# Shaping a minibinder against mycothiol acetyltransferase

A lone tryptophan sits on a strand of the target, mycothiol acetyltransferase from Rhodobacterales. The site around it combines leucine, phenylalanine and methionine side chains with polar loops and several acidic residues.

Target sequence: MSILNLAGPDDINRVLPMIASYHAHAGIQTTEQQRRDALTALYGEDIQAAIWLIGPARAPVGYIAVSFGFSIELGGRDAFIDEFFIRDAVRGRGMGSQALHLILPMLKQMGIKAVHMEVDHQNTAAAKLYERAGFRARSQNYLMTRTM

The binder has 81 residues and meets this site mainly through its first and third helices.

Starting sequence: MRIFDFFRELFEKNPELYKLGKQLIEMLEKHPEDSKKYKKIKKILYRLLRIFFRNQSSGNFDDDDETDDRDLDEIKELIEE

A model of the two together, with the target as the first chain:
């Protein structure tokens, strides 16, 4: 059974409720219109990003949102896992690990040289999951953001 | 760089889907990005990409294979419109 399905423009109404749930869970303040505008832009002409739905195609239980970029340091195109969400009711059943083990080889086949993500410093369970999947912390660096 | 340029490279790595993907991208490039035809072709292209990624992500193909075959036939029909 496939547990990753690429979301297209026709899937926006299926993805929006899960994004709303993730943002509420994570304390991220967005409105329904802001989330809809973001997905509309994602499927626009200049955005380098994609979303995969996690779980059965007719009953997804989560999603992975990925943006694509370039890293001179790492020698080519790279990817950033922007959002990664599994519904609470199905957590602990290995679906996060399964999704990572499927998406990372897919990204490698797409020519991606490195995959990045942020993990909450206090979320040791997520950090262990990512370390088992081959991620390593870059402890000499932290992310700085300026809103434009 | 447009997202479909990235997907073009992806299709070249899967010969089974290469011909259809190339046709869709060529059709897409012939239309203005705000046109009704461009939007229709874009939706069809995402359906083809979904099949491609499902074939890469599935460890078991028994019930997804039949769905993929139907979707491919439908895509071929839509291209001929």
């Amino acid at each position: 059974m496939s547990i990753l399905n690429l979301a297209g423009p026709d899937d926006i109404n299926r993805v929006l409720p899960m994004i709303a749930s993730y943002h509420a869970h994570a304390g991220i303040q967005t409105t329904e219109q802001q989330r809809r505008d973001a997905l509309t832009a994602l499927y626009g002409e200049d955005i380098q990003a994609a979303i995969w739905l996690i779980g059965p195609a007719r009953a997804p239980v989560g999603y992975i949102a990925v943006s694509f970029g370039f890293s001179i340091e790492l020698g080519g195109r790279d990817a950033f896992i922007d959002e990664f969400f599994i519904r609470d009711a199905v957590r602990g059943r290995g679906m996060g690990s399964q999704a990572l083990h499927l998406i990372l080889p897919m990204l490698k086949q797409m020519g991606i040289k490195a995959v990045h993500m942020e993990v909450d410093h206090q979320n040791t369970a997520a950090a262990k999951l990512y370390e088992r999947a081959g991620f390593r912390a870059r402890s000499q660096n932290y992310l700085m953001t300026r809103t434009m | 760089m447009r997202i479909f340029d990235f997907f073009r490279e992806l299709f070249e790595k899967n010969p089974e889907l290469y011909k259809l993907g190339k046709q869709l991208i060529e059709m897409l490039e012939k239309h203005p990005e705000d046109s009704k035809k461009y939007k229709k072709i874009k939706k069809i292209l995402y359906r083809l990409l979904r099949i491609f990624f499902r074939n890469q992500s599935s460890g078991n193909f028994d019930d997804d294979d039949e769905t993929d075959d139907r979707d491919l036939d439908e895509i071929k029909e839509l291209i001929e419109e």

Nothing here has been measured: structures and outcomes alike are computed predictions. Each step makes changes to the best binder so far, called the incumbent, and they carry forward only if the variant takes its place.

## Step 1

Predicted affinity following Phe6→Ile and Leu49→Met turns out much higher, and the variant becomes the incumbent. On binder helix 1, Phe6 lies against target Phe68, Arg77 and Met110, whereas the smaller, branched Ile6 meets target Gln48 and Phe68. On helix 3, Met49 keeps the contact with target Leu6. Binder Arg2 and Ile3 also reach target Asp46 and Ala49, respectively. Helix 1 may be better seated, though neither change can be credited alone.

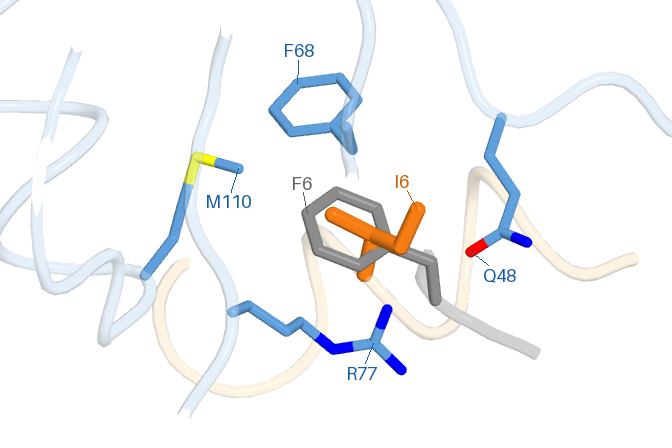
Phe6→Ile, with the old side chain gray, the new one orange, and target Gln48, Phe68, Arg77 and Met110 blue. Dashes in these pictures mark polar contacts in a single prediction; the text counts only contacts that most of the models share.

## Step 2

Benchmarked against the incumbent, the Glu9→Lys and Tyr46→Glu variant ranks far lower for predicted binding. In the incumbent, Glu9 on helix 1 touches target Met110, while Tyr46 on helix 3 covers target Leu6, Gly8, Pro9 and Tyr43. The variant cannot be placed reliably. A carboxylate plausibly suits that uncharged patch poorly, but the charge reversal at binder position 9 may contribute.

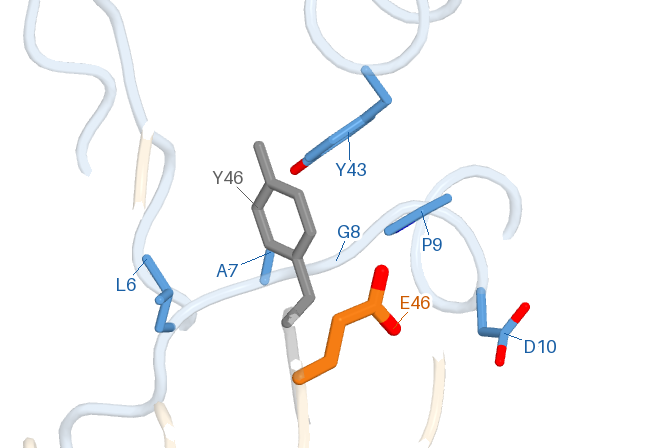
Tyr46→Glu beside target Leu6, Gly8, Pro9 and Tyr43.

## Step 3

All told, the Ile3→Thr and Arg54→Tyr variant is predicted to bind much more weakly. Beforehand, binder Ile3 rests against target Gln48, Ala49 and Phe68, and binder Arg54 hydrogen-bonds to target Asn5. No dependable complex emerges afterward. Threonine offers less nonpolar surface and tyrosine lacks arginine's flexibility, so either could be responsible.

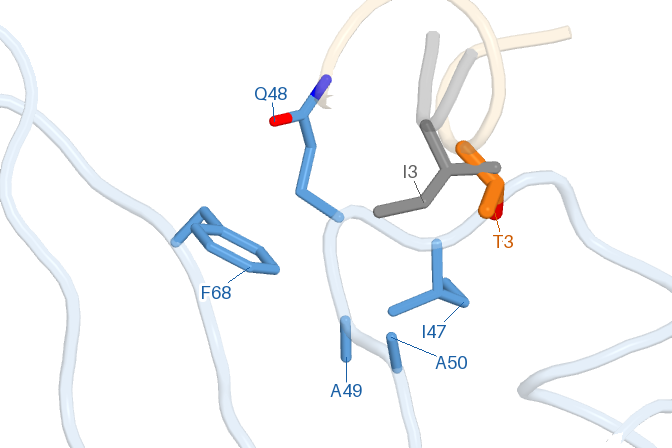
Ile3→Thr beside target Gln48, Ala49, Ala50 and Phe68.

## Step 4

Computed affinity following Leu10→Met and Phe53→Glu turns out much lower. Binder Leu10 sits against target Gln109 and Met110, but methionine only grazes target Met106 and Gln109. On helix 3, Phe53 contacts target Leu6, Trp52 and Met106, and its replacement hydrogen-bonds to that tryptophan and the leucine's backbone. Those bonds probably cannot repay the cost of moving a charge from water into nonpolar surroundings.

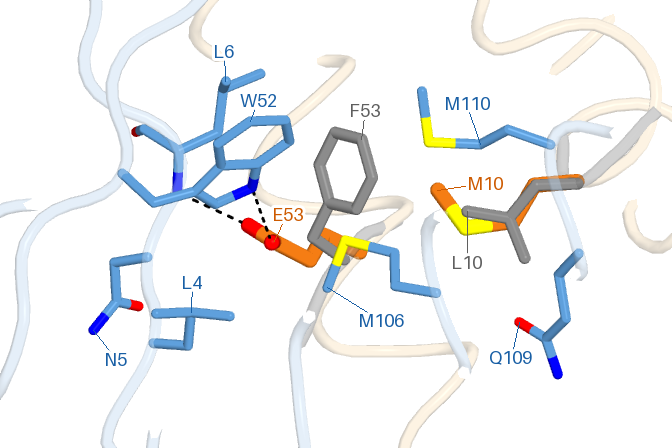
Phe53→Glu and Leu10→Met among target Leu6, Trp52, Met106, Gln109 and Met110.

## Step 5

Against the incumbent, the Glu9→Ile and Tyr46→Phe variant ranks far lower for modelled binding. Its position is too uncertain to tell whether the contacts with target Met110 and the patch around target Pro9 survive. Phenylalanine removes only a hydroxyl, and the old contacts do not explain so large a drop; the isoleucine may matter as well.

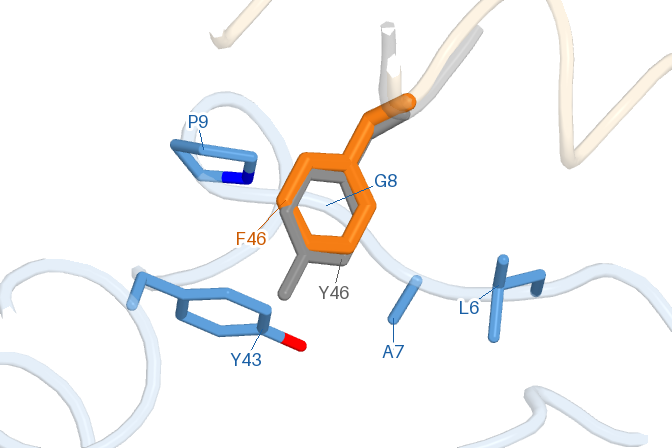
Tyr46→Phe beside target Leu6, Gly8, Pro9 and Tyr43.

## Step 6

Overall, the Ile3→Ala and Gln56→Met variant is expected to bind much more weakly. Alanine loses isoleucine's hold on target Gln48, Ala49 and Phe68, and neighboring binder Arg2 loses contacts with target Asp46 and Gln48. On helix 3, Met56 retains target Met106 and adds Gln109. The losses suggest that the start of helix 1 needs a substantial nonpolar anchor.

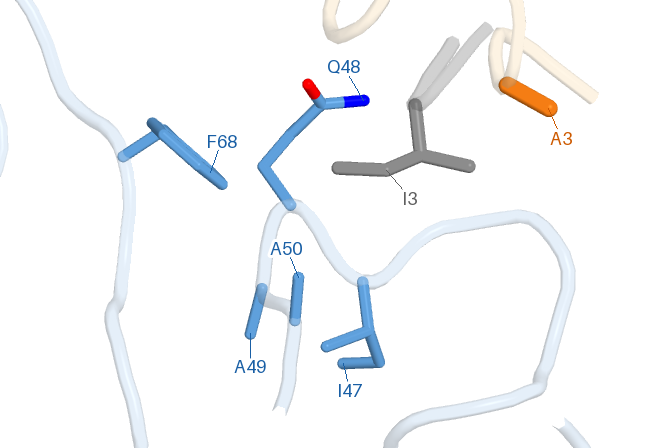
Ile3→Ala beside target Gln48, Ala49 and Phe68.

## Step 7

Predicted affinity following Lys43→Arg and Arg54→Gln is essentially unchanged, so the incumbent stays. Both helix 3 replacements preserve the existing interactions. Binder Arg43 still touches target Pro9 and forms a salt bridge with target Asp10, while the amide of binder Gln54 takes over the hydrogen bond to target Asn5, which apparently needs no positive charge.

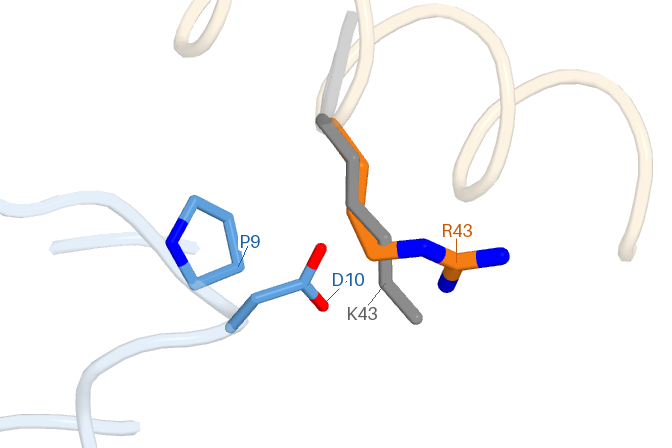
Lys43→Arg beside target Pro9 and Asp10.

## Step 8

Compared with the incumbent, the Phe7→Ile and Lys42→Asn variant ranks far lower for predicted binding. Phe7 on binder helix 1 spans target Trp52, Phe68 and Met110, whereas isoleucine reaches only the methionine. Binder Asn42 preserves lysine's hydrogen bond to the backbone of target Tyr43, but binder Arg2 loses its salt bridge with target Asp46. The missing aromatic ring seems the likelier cause.

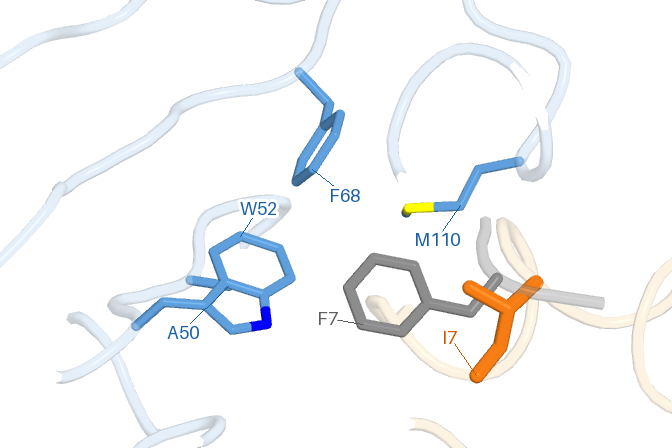
Phe7→Ile beside target Trp52, Phe68 and Met110.

## Step 9

Taken together, Phe7→Pro and Gln56→Arg are predicted to weaken binding greatly. The incumbent's contacts, Phe7 with the target's aromatic rings and Gln56 with target Met106, give way to an unreliable arrangement. Proline removes the phenyl ring and may distort helix 1, while arginine brings charge toward a nonpolar partner.

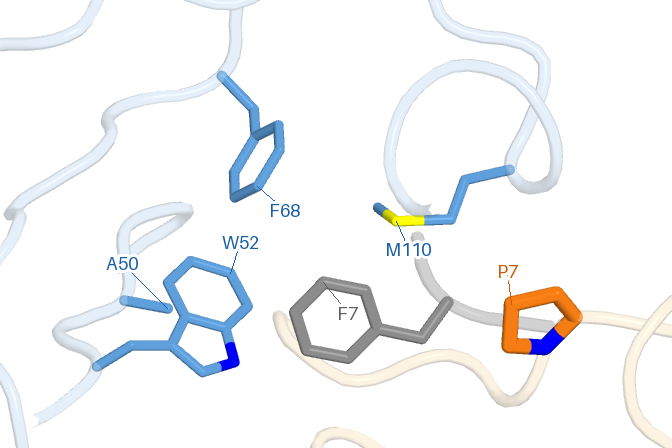
Phe7→Pro, with the variant laid onto the earlier design's pose, beside target Trp52, Phe68 and Met110.

## Step 10

Modelled affinity following Glu9→Tyr and Asp63→Ile turns out much lower. Tyrosine keeps target Met110 and adds Gln109, while position 63 on binder helix 4 has no lasting contact in either form. Elsewhere, binder Ile3, Phe7 and Tyr46 lose target Ala49, Phe68 and Leu6, respectively. The bulky ring may displace the binder, or the isoleucine may disturb its fold.

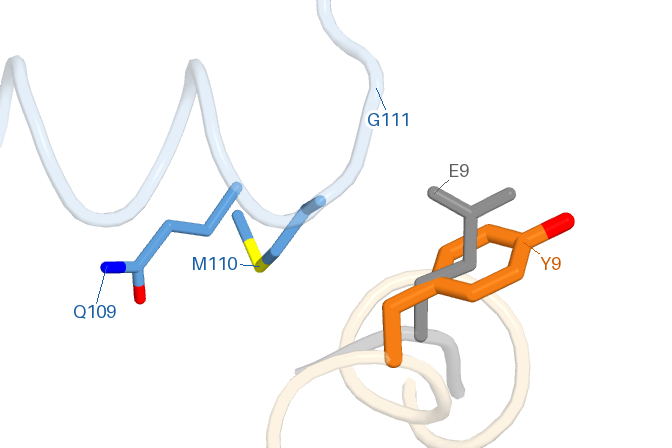
Glu9→Tyr beside target Gln109, Met110 and Gly111.

## Step 11

Benchmarked against the incumbent, the Lys43→Arg and Arg50→Asn variant ranks higher for predicted binding and replaces it. Binder Arg43 keeps the salt bridge with target Asp10. Further along helix 3, Arg50 only brushes target Asn5, Leu6 and Asp11, whereas asparagine fits against Asn5 and Leu6, hydrogen-bonding to the former and to the latter's backbone. Binder Arg54 gives up its own bond to target Asn5. A short amide may suit this strand, although its effect is not isolated.

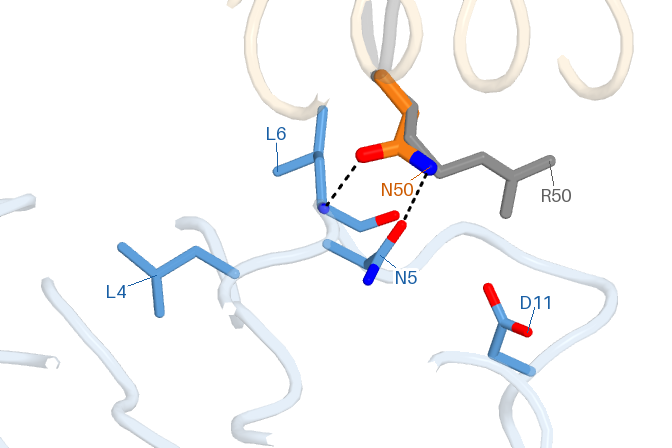
Arg50→Asn beside target Asn5, Leu6 and Asp11.

## Step 12

All told, the Arg2→Ala and Glu77→Lys variant is predicted to bind about as well as the incumbent, which stays. Alanine forfeits the salt bridge with target Asp46 but keeps the backbone hydrogen bond to it and the contact with target Gln48. Position 77 on binder helix 4 has no steady target partner before or after. This salt bridge appears dispensable.

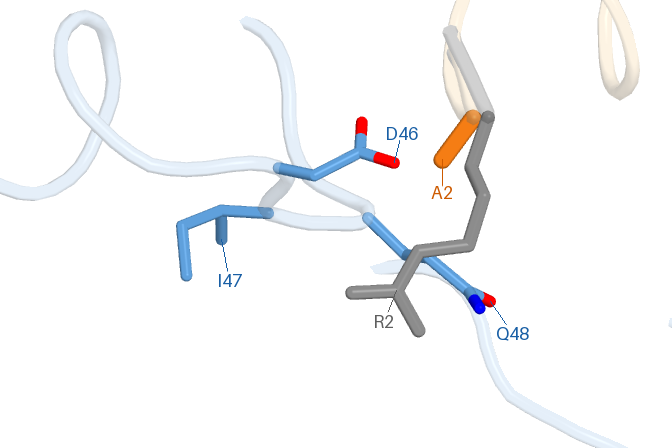
Arg2→Ala beside target Asp46, Ile47 and Gln48.

## Step 13

Computed affinity following Arg2→Ala and Ser57→Glu is about the same, and neither change is kept. Alanine behaves as before. On helix 3, Ser57 hydrogen-bonds to the backbone of target Leu4 and touches target Leu102; glutamate does both and adds bonds to target Ser2 and the target's Ile3 backbone. The cost of stripping water from the carboxylate may cancel that gain.

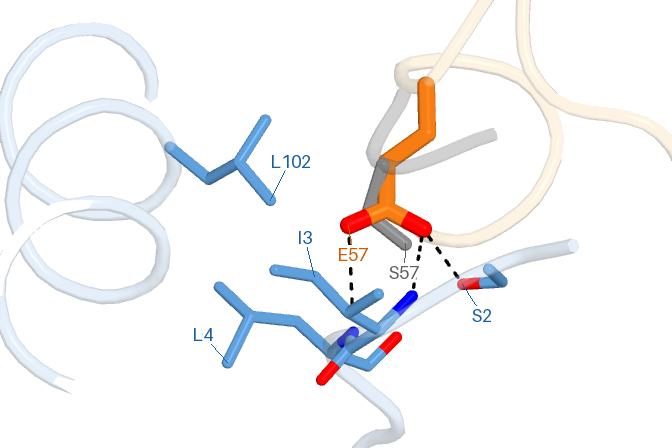
Ser57→Glu beside target Ser2, Ile3, Leu4 and Leu102.

## Step 14

The Glu9→Asp and Lys13→Gln variant ranks roughly level with the incumbent for predicted binding and does not replace it. The shorter acid still meets target Met110, and glutamine, like lysine, only skims target Gln109. This stretch of helix 1 seems tolerant of modest polar changes.

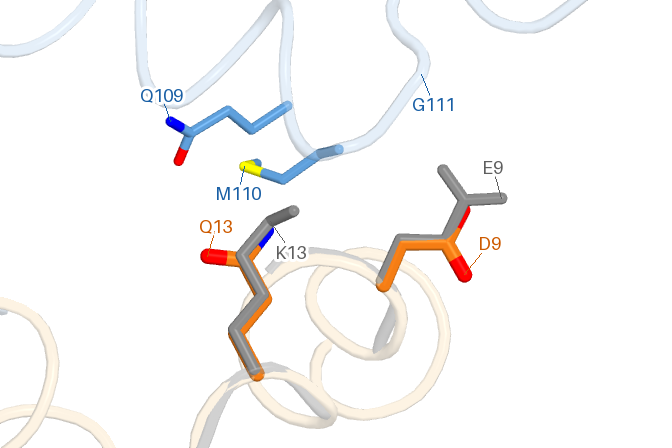
Glu9→Asp and Lys13→Gln beside target Gln109 and Met110.

## Step 15

Overall, the Asn50→Asp and Phe53→Leu variant is expected to bind much more weakly. Aspartate keeps the bond to the backbone of target Leu6 but loses the one to target Asn5, which binder Arg54 picks up. Leucine retains target Leu6, Trp52 and Met106 but misses Met110. Losing the amide's hydrogen-bond donor, the ring's broad surface, or both could account for the drop.

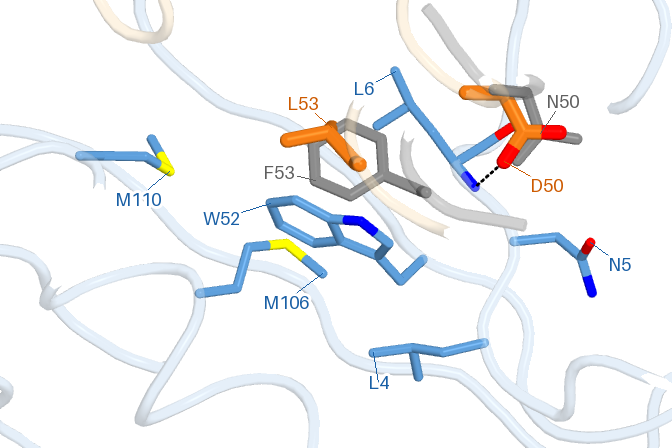
Phe53→Leu and Asn50→Asp among target Asn5, Leu6, Trp52, Met106 and Met110.

## Step 16

Predicted affinity following Leu10→Tyr and Arg54→Tyr turns out lower. Binder Tyr10 has the same partners as leucine: target Met106, Gln109 and Met110. Binder Tyr54 trades arginine's contact with target Ser2 for glancing ones with target Leu4 and Asn5, and binder Ile3 loses target Ala50. Either rigid ring may fit less comfortably than the side chain it replaces.

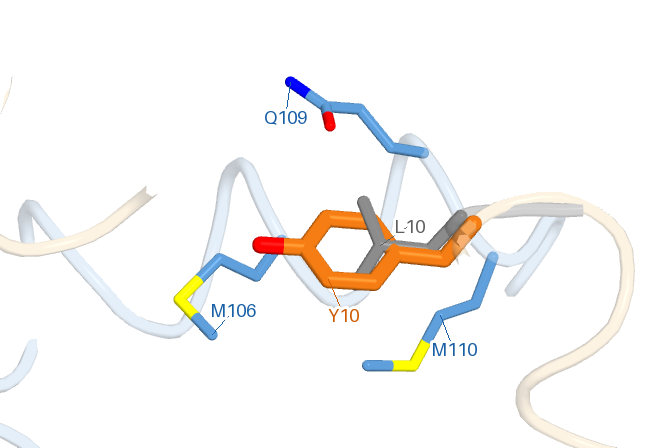
Leu10→Tyr beside target Met106, Gln109 and Met110.

## Step 17

Against the incumbent, the Asp5→Glu and Glu9→Pro variant ranks higher for modelled binding and takes its place. Neither acid at binder position 5 engages the target steadily, and proline touches target Met110 just as glutamate does. The contacts do not explain the gain. Proline restricts the backbone and might favor a useful shape in helix 1, but that is conjecture.

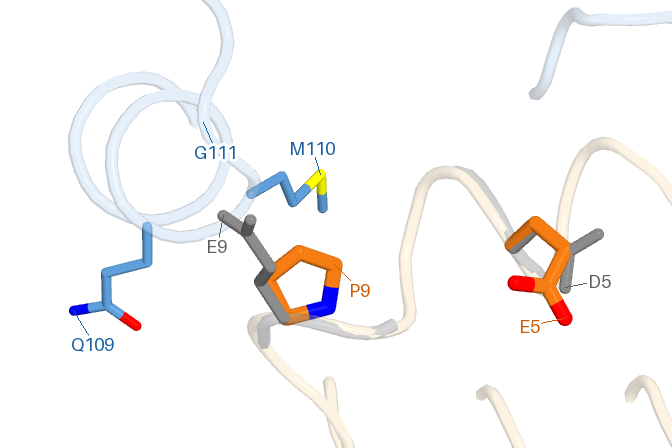
Glu9→Pro and Asp5→Glu, shown with target Gln109, Met110 and Gly111.

## Step 18

All told, the Arg2→Ala and Asn50→Arg variant is predicted to bind much like the incumbent, which remains. Alanine again keeps the backbone bond to target Asp46. Binder Arg50 exchanges asparagine's bonds to target Asn5 and Leu6 for a salt bridge with target Asp11, while binder Arg47 loses its bridge to target Asp10. The exchange seems even, which cautions against crediting step 11 to asparagine alone.

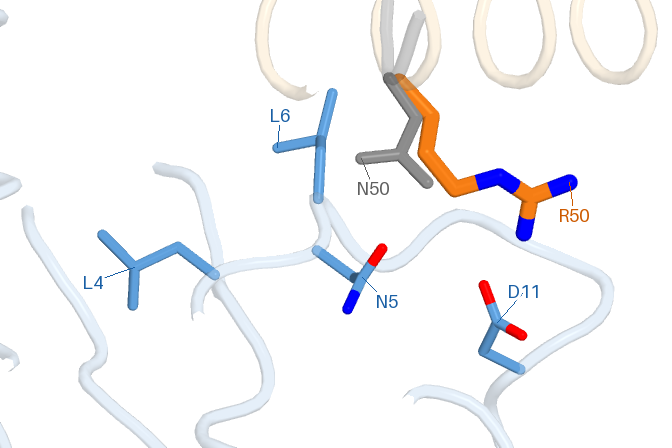
Asn50→Arg beside target Asn5, Leu6 and Asp11.

## Step 19

Computed affinity following Phe7→Leu and Arg54→Tyr turns out lower. Leucine keeps target Trp52 and Met110 but lacks phenylalanine's reach to target Leu6 and Phe68. Tyrosine again leaves target Ser2 and only grazes target Leu4 and Asn5. Reduced packing is a plausible cause, but every variant carrying binder Tyr54 fares worse, so both changes remain suspect.

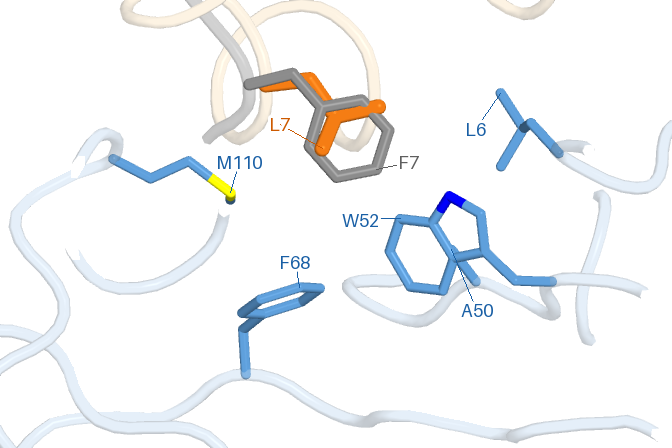
Phe7→Leu beside target Leu6, Trp52, Phe68 and Met110.

## The resulting design

The best design is the step 17 variant, which ranks far above the start for predicted binding. It carries Asp5→Glu, Phe6→Ile, Glu9→Pro, Lys43→Arg, Leu49→Met and Arg50→Asn.

Final sequence: MRIFEIFRPLFEKNPELYKLGKQLIEMLEKHPEDSKKYKKIKRILYRLMNIFFRNQSSGNFDDDDETDDRDLDEIKELIEE

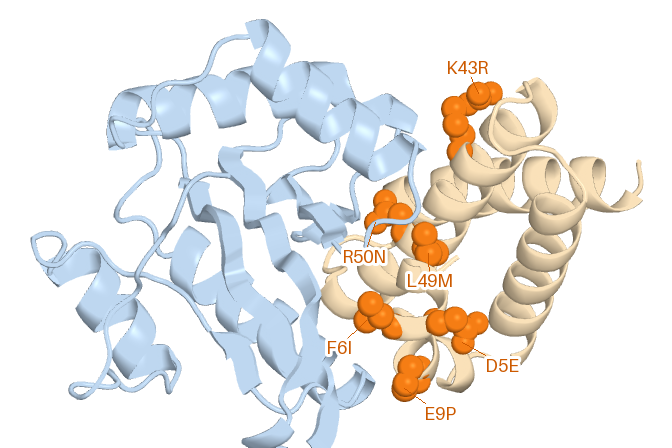
The whole final complex, with the target pale blue, the binder pale orange, and side chains that differ from the start as orange spheres.

## What this target wants

The predictions favor broad nonpolar coverage of target Leu6, Trp52, Phe68, Met106 and Met110. The binder supplies it through aromatic Phe7 and Phe53, supported by Ile3, Ile6, Leu10 and Met49, with Tyr46 extending toward target Pro9 and Tyr43.

Around this core, they favor a positive side chain at binder position 43 facing target Asp10, and at position 50 either asparagine for the target's strand or arginine for its Asp11. Binder position 2 appears to work largely through its backbone, and position 57 accepts serine or glutamate. Position 9 accommodates proline or an acid, whereas variants with lysine, isoleucine or tyrosine there fare poorly.

Because the changes come in pairs, advice on any single position is an inference. With that limit, the predictions favor designs that avoid shrinking binder Ile3, replacing the rings at positions 7, 46 and 53, putting tyrosine at position 54, or bringing charge into the nonpolar center.